Target, a fatty acyl-CoA reductase: MAKWTITDIPDQSGRVALITGANSGIGRATAFALAARNATVLVAVRSVDRGAEVVEKITSVGGRAEVLELDLTDLASVRRAASEVEQRAPEGLDLLINNAGVMATPLKRTVEGFELQFATNHLGHAALTWLLMPRLRLRAGSRVVTVSSFTHKGRGLDLDDPNFDQRRYNSGMAYSQSKLANLLFMFELDRRLRAEGADVLSVAAHPGLVDTELATNSARMRASGFMEKAAGLFSRTTGQSADQGALPLLYAATMAEVRGGDYFGPDGVGELRGGPKRVATSAEAQSISDARRLWEVTAKLTSVTPDPA

Starting design, a 66-residue minibinder: SQYRRDLIRVATFDLMLDTDPGNEEDADENFRDVMRILEEALDKGLTVAELKERLYDYFYEARARR

Backbone model:
Amino acid sequence: MAKWTITDIPDQSGRVALITGANSGIGRATAFALAARNATVLVAVRSVDRGAEVVEKITSVGGRAEVLELDLTDLASVRRAASEVEQRAPEGLDLLINNAGVMATPLKRTVEGFELQFATNHLGHAALTWLLMPRLRLRAGSRVVTVSSFTHKGRGLDLDDPNFDQRRYNSGMAYSQSKLANLLFMFELDRRLRAEGADVLSVAAHPGLVDTELATNSARMRASGFMEKAAGLFSRTTGQSADQGALPLLYAATMAEVRGGDYFGPDGVGELRGGPKRVATSAEAQSISDARRLWEVTAKLTSVTPDPA
Amino acid sequence: SQYRRDLIRVATFDLMLDTDPGNEEDADENFRDVMRILEEALDKGLTVAELKERLYDYFYEARARR
């Protein structure tokens, strides 16, 4: 059987895709692949200069892309970016790929006071999704692709204190909570879109264990000589490249057989690497009551009116 | 073998994810314990899923003691 590759992506001519965190890693690989299939890509990034580098690489080979300034840690920036998309894509948005994220940070808080991983990985993306829903509804078969992690299976979601205001901070717990929140949000969005009969899919994917995720935390990993040894062992093992890690996202975004509520990951052992296949979530990700409560908590924290309601 | 590399990769990833920065005593203890768990998993031929479950339980117990 032939493996699924980016050459299997259907033509994307006339489609507009917004990709968060598209300046590096998996997001960049996803942007290149969609642009190579003739999508117009909005490279949504915090650093306009780093986004411009990606746009230039795309346009230098005949692709179409633009930079969109977006800081997911700042809800005012999220609102400005959504307003900008309305101006730039008046005919609608076909793909929203919520890819950006941070992993295993020390306890840090955004300007609104939210814990950094929860804010970046979940709150900012949920707000963005709700604000962009009118653009998504304008396109037949549009999709929201939510990027999670195989680590979402952790025990860490506490909807009474998602921002670690009272409980002791643990960086791994905060990360796992945020990735579980991604799936709870995806499923709740899917249920509400189906309930209104919308022609918008909510789906999710995870990239497996990609070599570049730990590079963003290298300064943190130098807190101990033993952690440097662990990082060394990790980097010497064969990992999934960013191009390979993008494949589940690209499959979820583009393939006709995809349905709302689908979750894709690598097809290899332990979901660590390989081509795209539908994979299972944890039981915690399936909790309707937690998903509904997360939806309400998210609306309160972001002050964005959910769409769909 | 790829099996051995997969287990090493999972164990070291979980170790780095679940060890809080700036606490060298916790880092030292976690490293030693995770390497022991990894060695046992390799010796017994555990699957990736079984290793992840053991690592999850280790870090859950560690958090409960703190």

The site was a largely hydrophobic surface of helices and loops, including target M103, L209, L214, M227 and F234, with charged groups at R155, D211 and R273. Helix 1 of the binder supplied most of the contacts. Helix 2 met the target around F226, while helix 3 reached F150, R155 and M173.

All structures and effects on binding described here came from modelling and scoring the interface, not from measurement. Each mutant was made from, and compared with, the best design up to that point, called the reference.

## Mutant 1: A27F

The mutation A27F, in helix 2, weakened predicted binding. In the reference, the alanine methyl group rested against target M227. The mutant could not be placed reliably, so its contacts were unknown, but a phenyl ring may have needed more room than this spot offered.

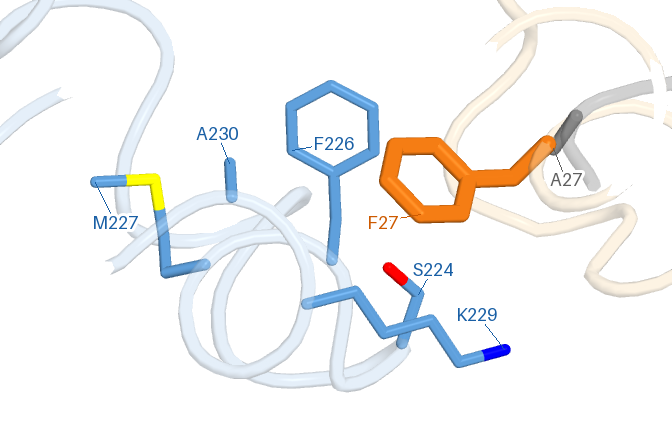
A27F near target F226, M227 and A230, with the old side chain in gray, the new one in orange and target residues in blue. Only one of the repeated predictions is pictured each time, with dashes for its possible hydrogen bonds; the discussion ignores those that don't recur across predictions.

## Mutant 2: L17Q

Predicted binding was weaker with L17Q, in helix 1. The leucine had nestled against target A104, G172 and Y175, and its backbone had hydrogen-bonded to that of G172. No dependable geometry emerged for the mutant. Glutamine is close to leucine in size, but its polar amide was probably a poor match for these mostly nonpolar surroundings.

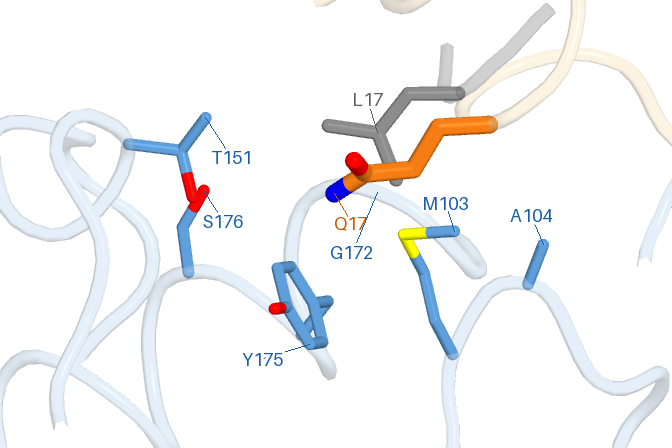
L17Q among target A104, G172 and Y175.

## Mutant 3: F13H

F13H, also in helix 1, gave weaker predicted binding. The phenyl ring had sat among target M103, T151, L209, L214 and F234. The mutant's position was uncertain, though a smaller, more polar imidazole would be expected to fill this pocket less well and cost more to remove from water.

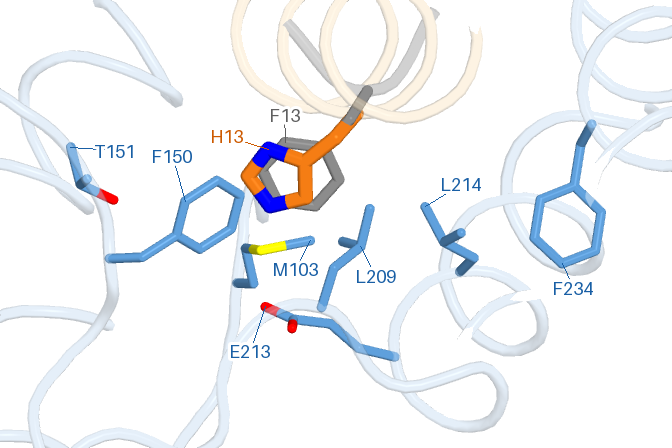
F13H with target M103, T151, L209, L214 and F234.

## Mutant 4: R9E

Reversing a charge in helix 1 with R9E weakened predicted binding. The arginine had formed a salt bridge with target D211, hydrogen-bonded to the backbones of F234 and T237 and to the T237 side chain, and lain along L209, T238 and G239. The mutant complex was too uncertain to interpret, but glutamate cannot donate those hydrogen bonds and would probably repel D211.

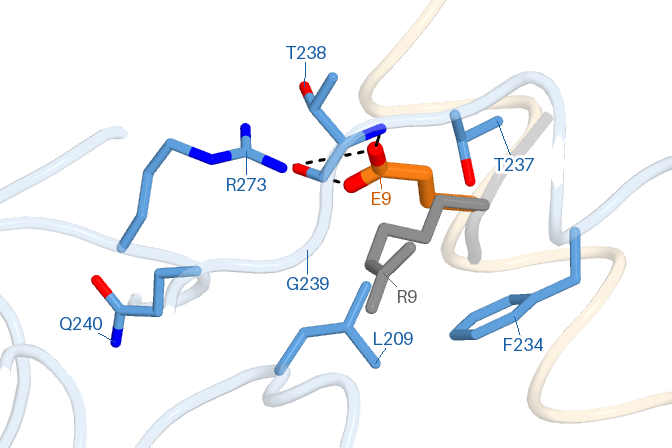
R9E beside target L209, F234, T237, T238 and G239.

## Mutant 5: R63K

R63K, in helix 3, left predicted binding essentially unchanged and was not kept. Arginine had touched target N170 and M173, whereas lysine found no lasting partner. Binder T12 also lost contact with target A230. The result suggested that the arginine's contacts had contributed little.

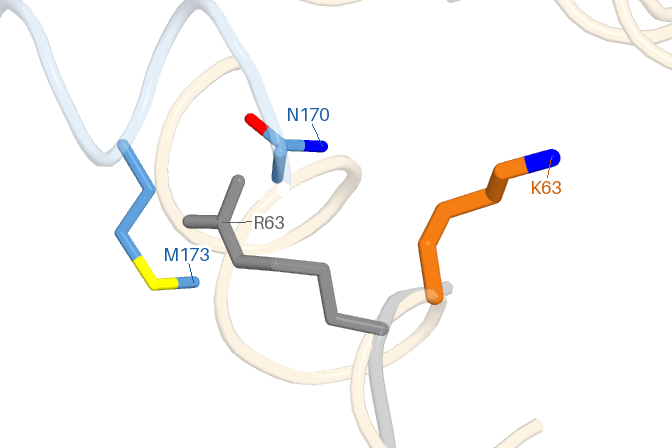
R63K next to target N170 and M173.

## Mutant 6: F31N

With F31N, in helix 2, predicted binding became weaker. The ring had covered target F226, K229 and A230. Modelling did not settle on a bound arrangement for the mutant, but a short, polar asparagine was unlikely to replace that broad nonpolar contact.

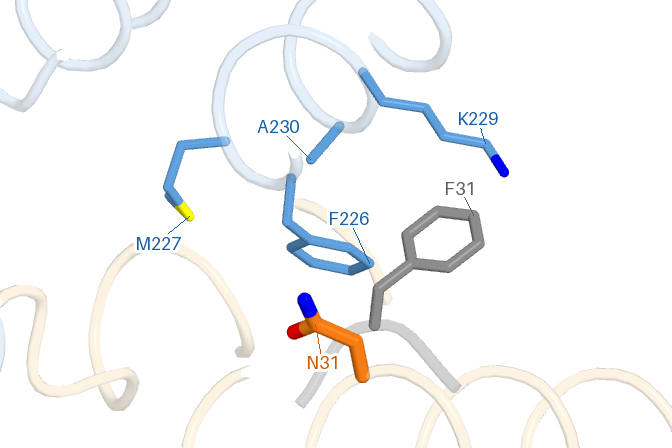
F31N facing target F226, K229 and A230.

## Mutant 7: L17W

The helix 1 mutant L17W was predicted to bind more weakly than the reference. Tryptophan offered a much larger hydrophobic group where leucine had met target A104, G172 and Y175. Without a trustworthy structure, crowding remained an inference. Taken with L17Q, the result suggested that the position needed both nonpolar character and moderate size.

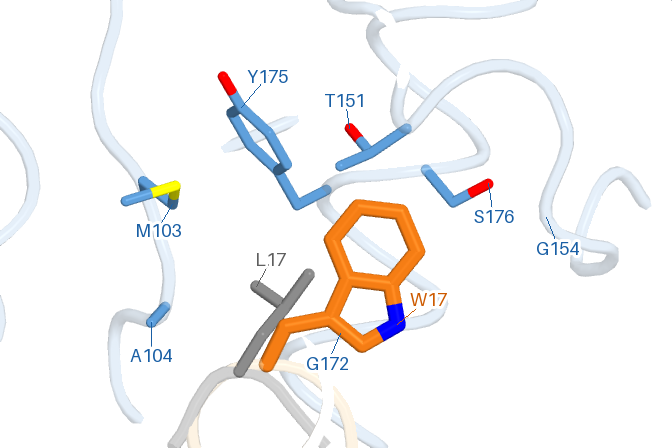
L17W among target M103, A104, G172 and Y175.

## Mutant 8: Q2E

Q2E, at the start of helix 1, weakened predicted binding. Glutamine had leaned on target R273, so a glutamate might have been expected to gain a salt bridge. The mutant yielded no reliable complex, however, and the original contact did not explain the loss.

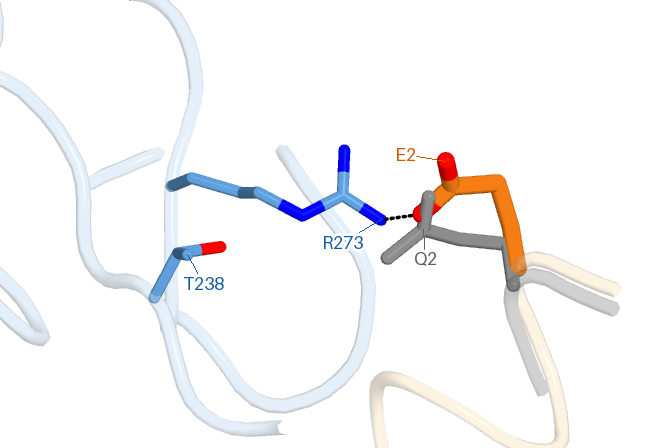
Q2E near target T238 and R273.

## Mutant 9: T12S

Weaker predicted binding followed T12S, in helix 1. Threonine had fitted against target A230, L233 and F234. Serine keeps the hydroxyl but lacks the methyl group, so lost nonpolar packing was a plausible cause, although the mutant's contacts could not be established. The starting design was still the reference.

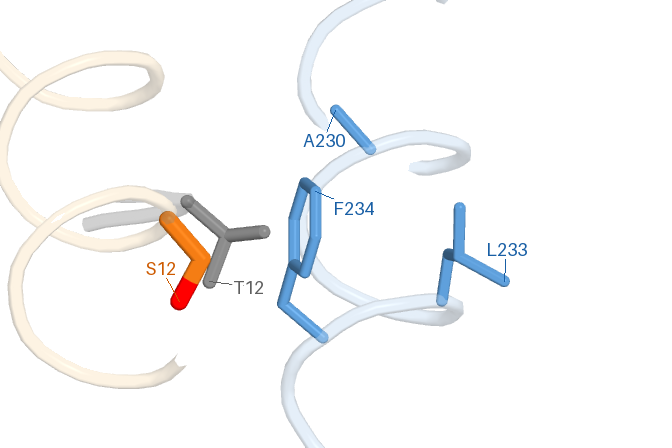
T12S alongside target A230, L233 and F234.

## Mutant 10: R63H

R63H, in helix 3, strengthened predicted binding, and this mutant became the reference. Histidine kept the contacts with target N170 and M173 and added R168, through both packing and a hydrogen bond from its own backbone. Elsewhere, the backbone of binder D18 bonded to target N170 and binder Y60 met target R155, while binder T12 parted from target A230.

Since lysine had made no difference here, a compact, mostly neutral ring may have suited the neighbourhood of R168 better than either long, positive side chain.

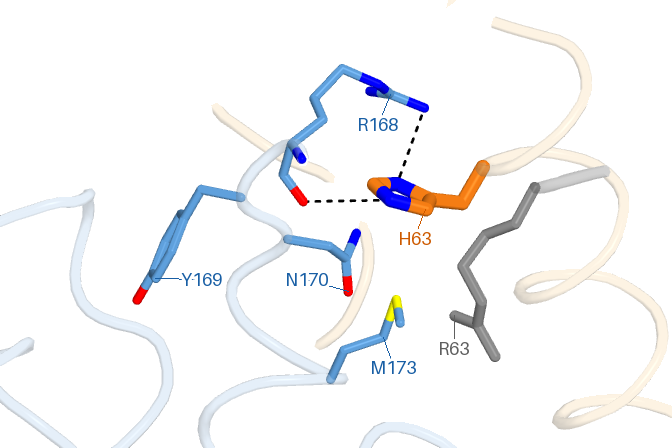
R63H with target R168, Y169, N170 and M173.

## Mutant 11: A49D

Predicted binding was much stronger with A49D, in helix 3, which joined R63H in the reference. Alanine had made no persistent contact, and aspartate only grazed target G270, too little to account for so large an effect.

Its neighbours changed more. Binder K52 gained a hydrogen bond to the backbone of target G270, and binder E53 formed a salt bridge with target R155. Farther away, binder T12 regained target A230, while binder D20 lost its hydrogen bonds to target N170 and S171. The aspartate may have acted indirectly, perhaps by orienting K52, about a helical turn away.

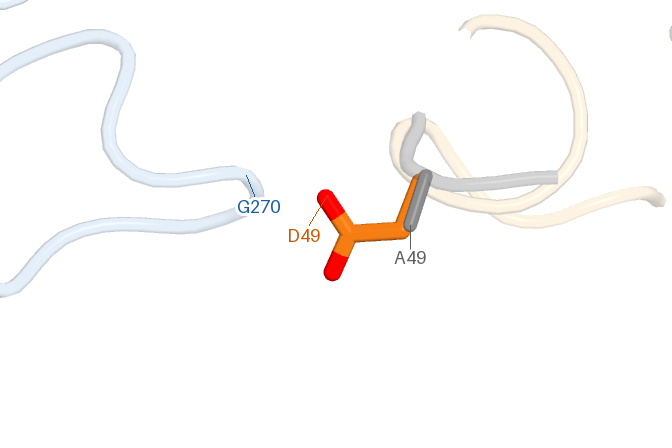
A49D near target G270.

## Mutant 12: D18Y

D18Y, at the end of helix 1, gave stronger predicted binding and was carried forward with R63H and A49D. Aspartate had hydrogen-bonded to target N170. Tyrosine held that partner through its backbone, lay against G172 and M173, and added a hydrogen bond to S176. Binder D20 recovered its bonds to target S171 and touched N170, although binder F31 lost target A230. Tyrosine probably suited this mixed surface by combining a ring for packing with a hydroxyl at its tip.

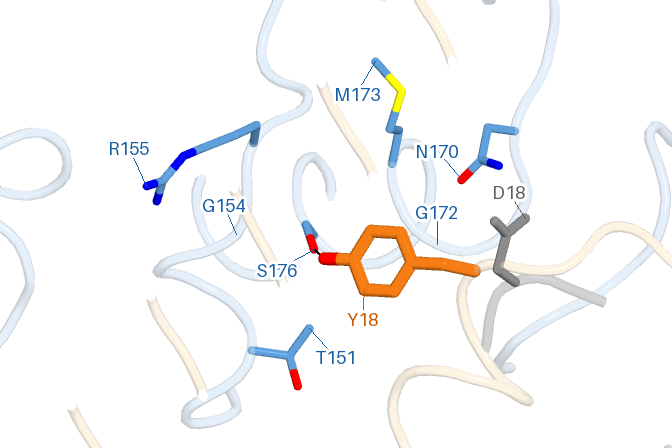
D18Y beside target N170, G172, M173 and S176.

## Mutant 13: D28N

D28N, in helix 2, made no appreciable difference to predicted binding, and the reference stood. Asparagine rested on target F226 as aspartate had, suggesting that the charge mattered little. Binder F31 regained target A230, while binder T12 and P21 lost target A230 and P106, respectively.

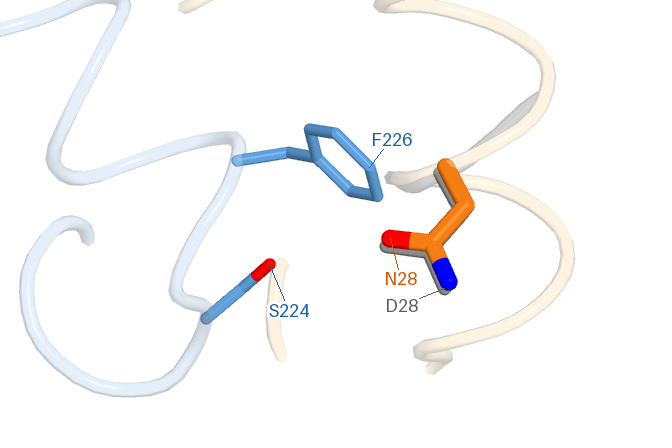
D28N next to target S224 and F226.

## Mutant 14: F13Y

Predicted binding stayed about level with F13Y, in helix 1, and the mutation was not retained. Both rings contacted target M103, F150, L209, L214 and F234. Elsewhere, binder F31 and V48 gained contacts, while binder M16 and D20 lost some. Read with F13H, this suggested that the pocket tolerated an added hydroxyl provided the six-membered ring remained.

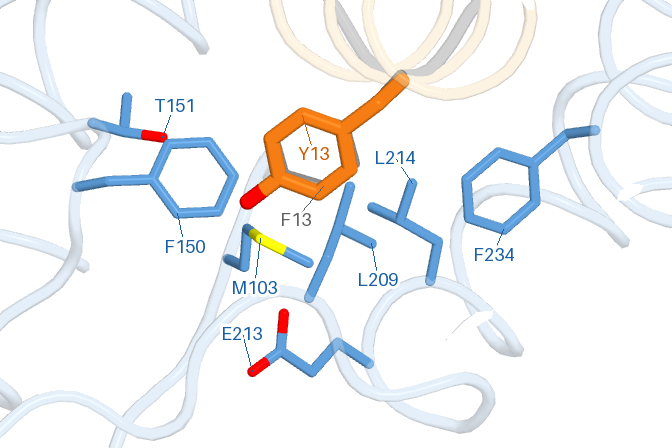
F13Y among target M103, F150, L209, L214 and F234.

## The resulting design

The best design combined D18Y, A49D and R63H. Its predicted binding was much stronger than that of the starting design, and its interface was modelled with confidence.

Final sequence: SQYRRDLIRVATFDLMLYTDPGNEEDADENFRDVMRILEEALDKGLTVDELKERLYDYFYEAHARR

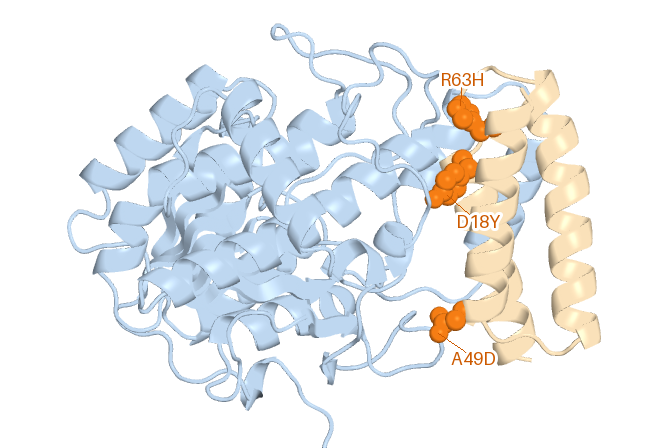
The whole final complex, with the target in pale blue, the binder in pale orange and the side chains from D18Y, A49D and R63H as orange spheres.

## What the predictions favored

The predictions favored an interface anchored by binder helix 1: arginine at 9 for target D211 and the nearby backbone, threonine rather than serine at 12, phenylalanine or tyrosine at 13 for the hydrophobic pocket, and leucine at 17. At 18, they preferred a tyrosine able to pack and hydrogen-bond at once. On helix 2, they favored a small residue at 27 and an aromatic ring at 31, while 28 accepted either aspartate or asparagine. On helix 3, histidine at 63 engaged target R168, and aspartate at 49 came with new polar contacts from binder K52 and E53.

The changes to avoid, by these predictions, were glutamate at 2 or 9, bulky rings at 17 or 27, and smaller or similarly sized polar replacements for the hydrophobic side chains at 13, 17 and 31.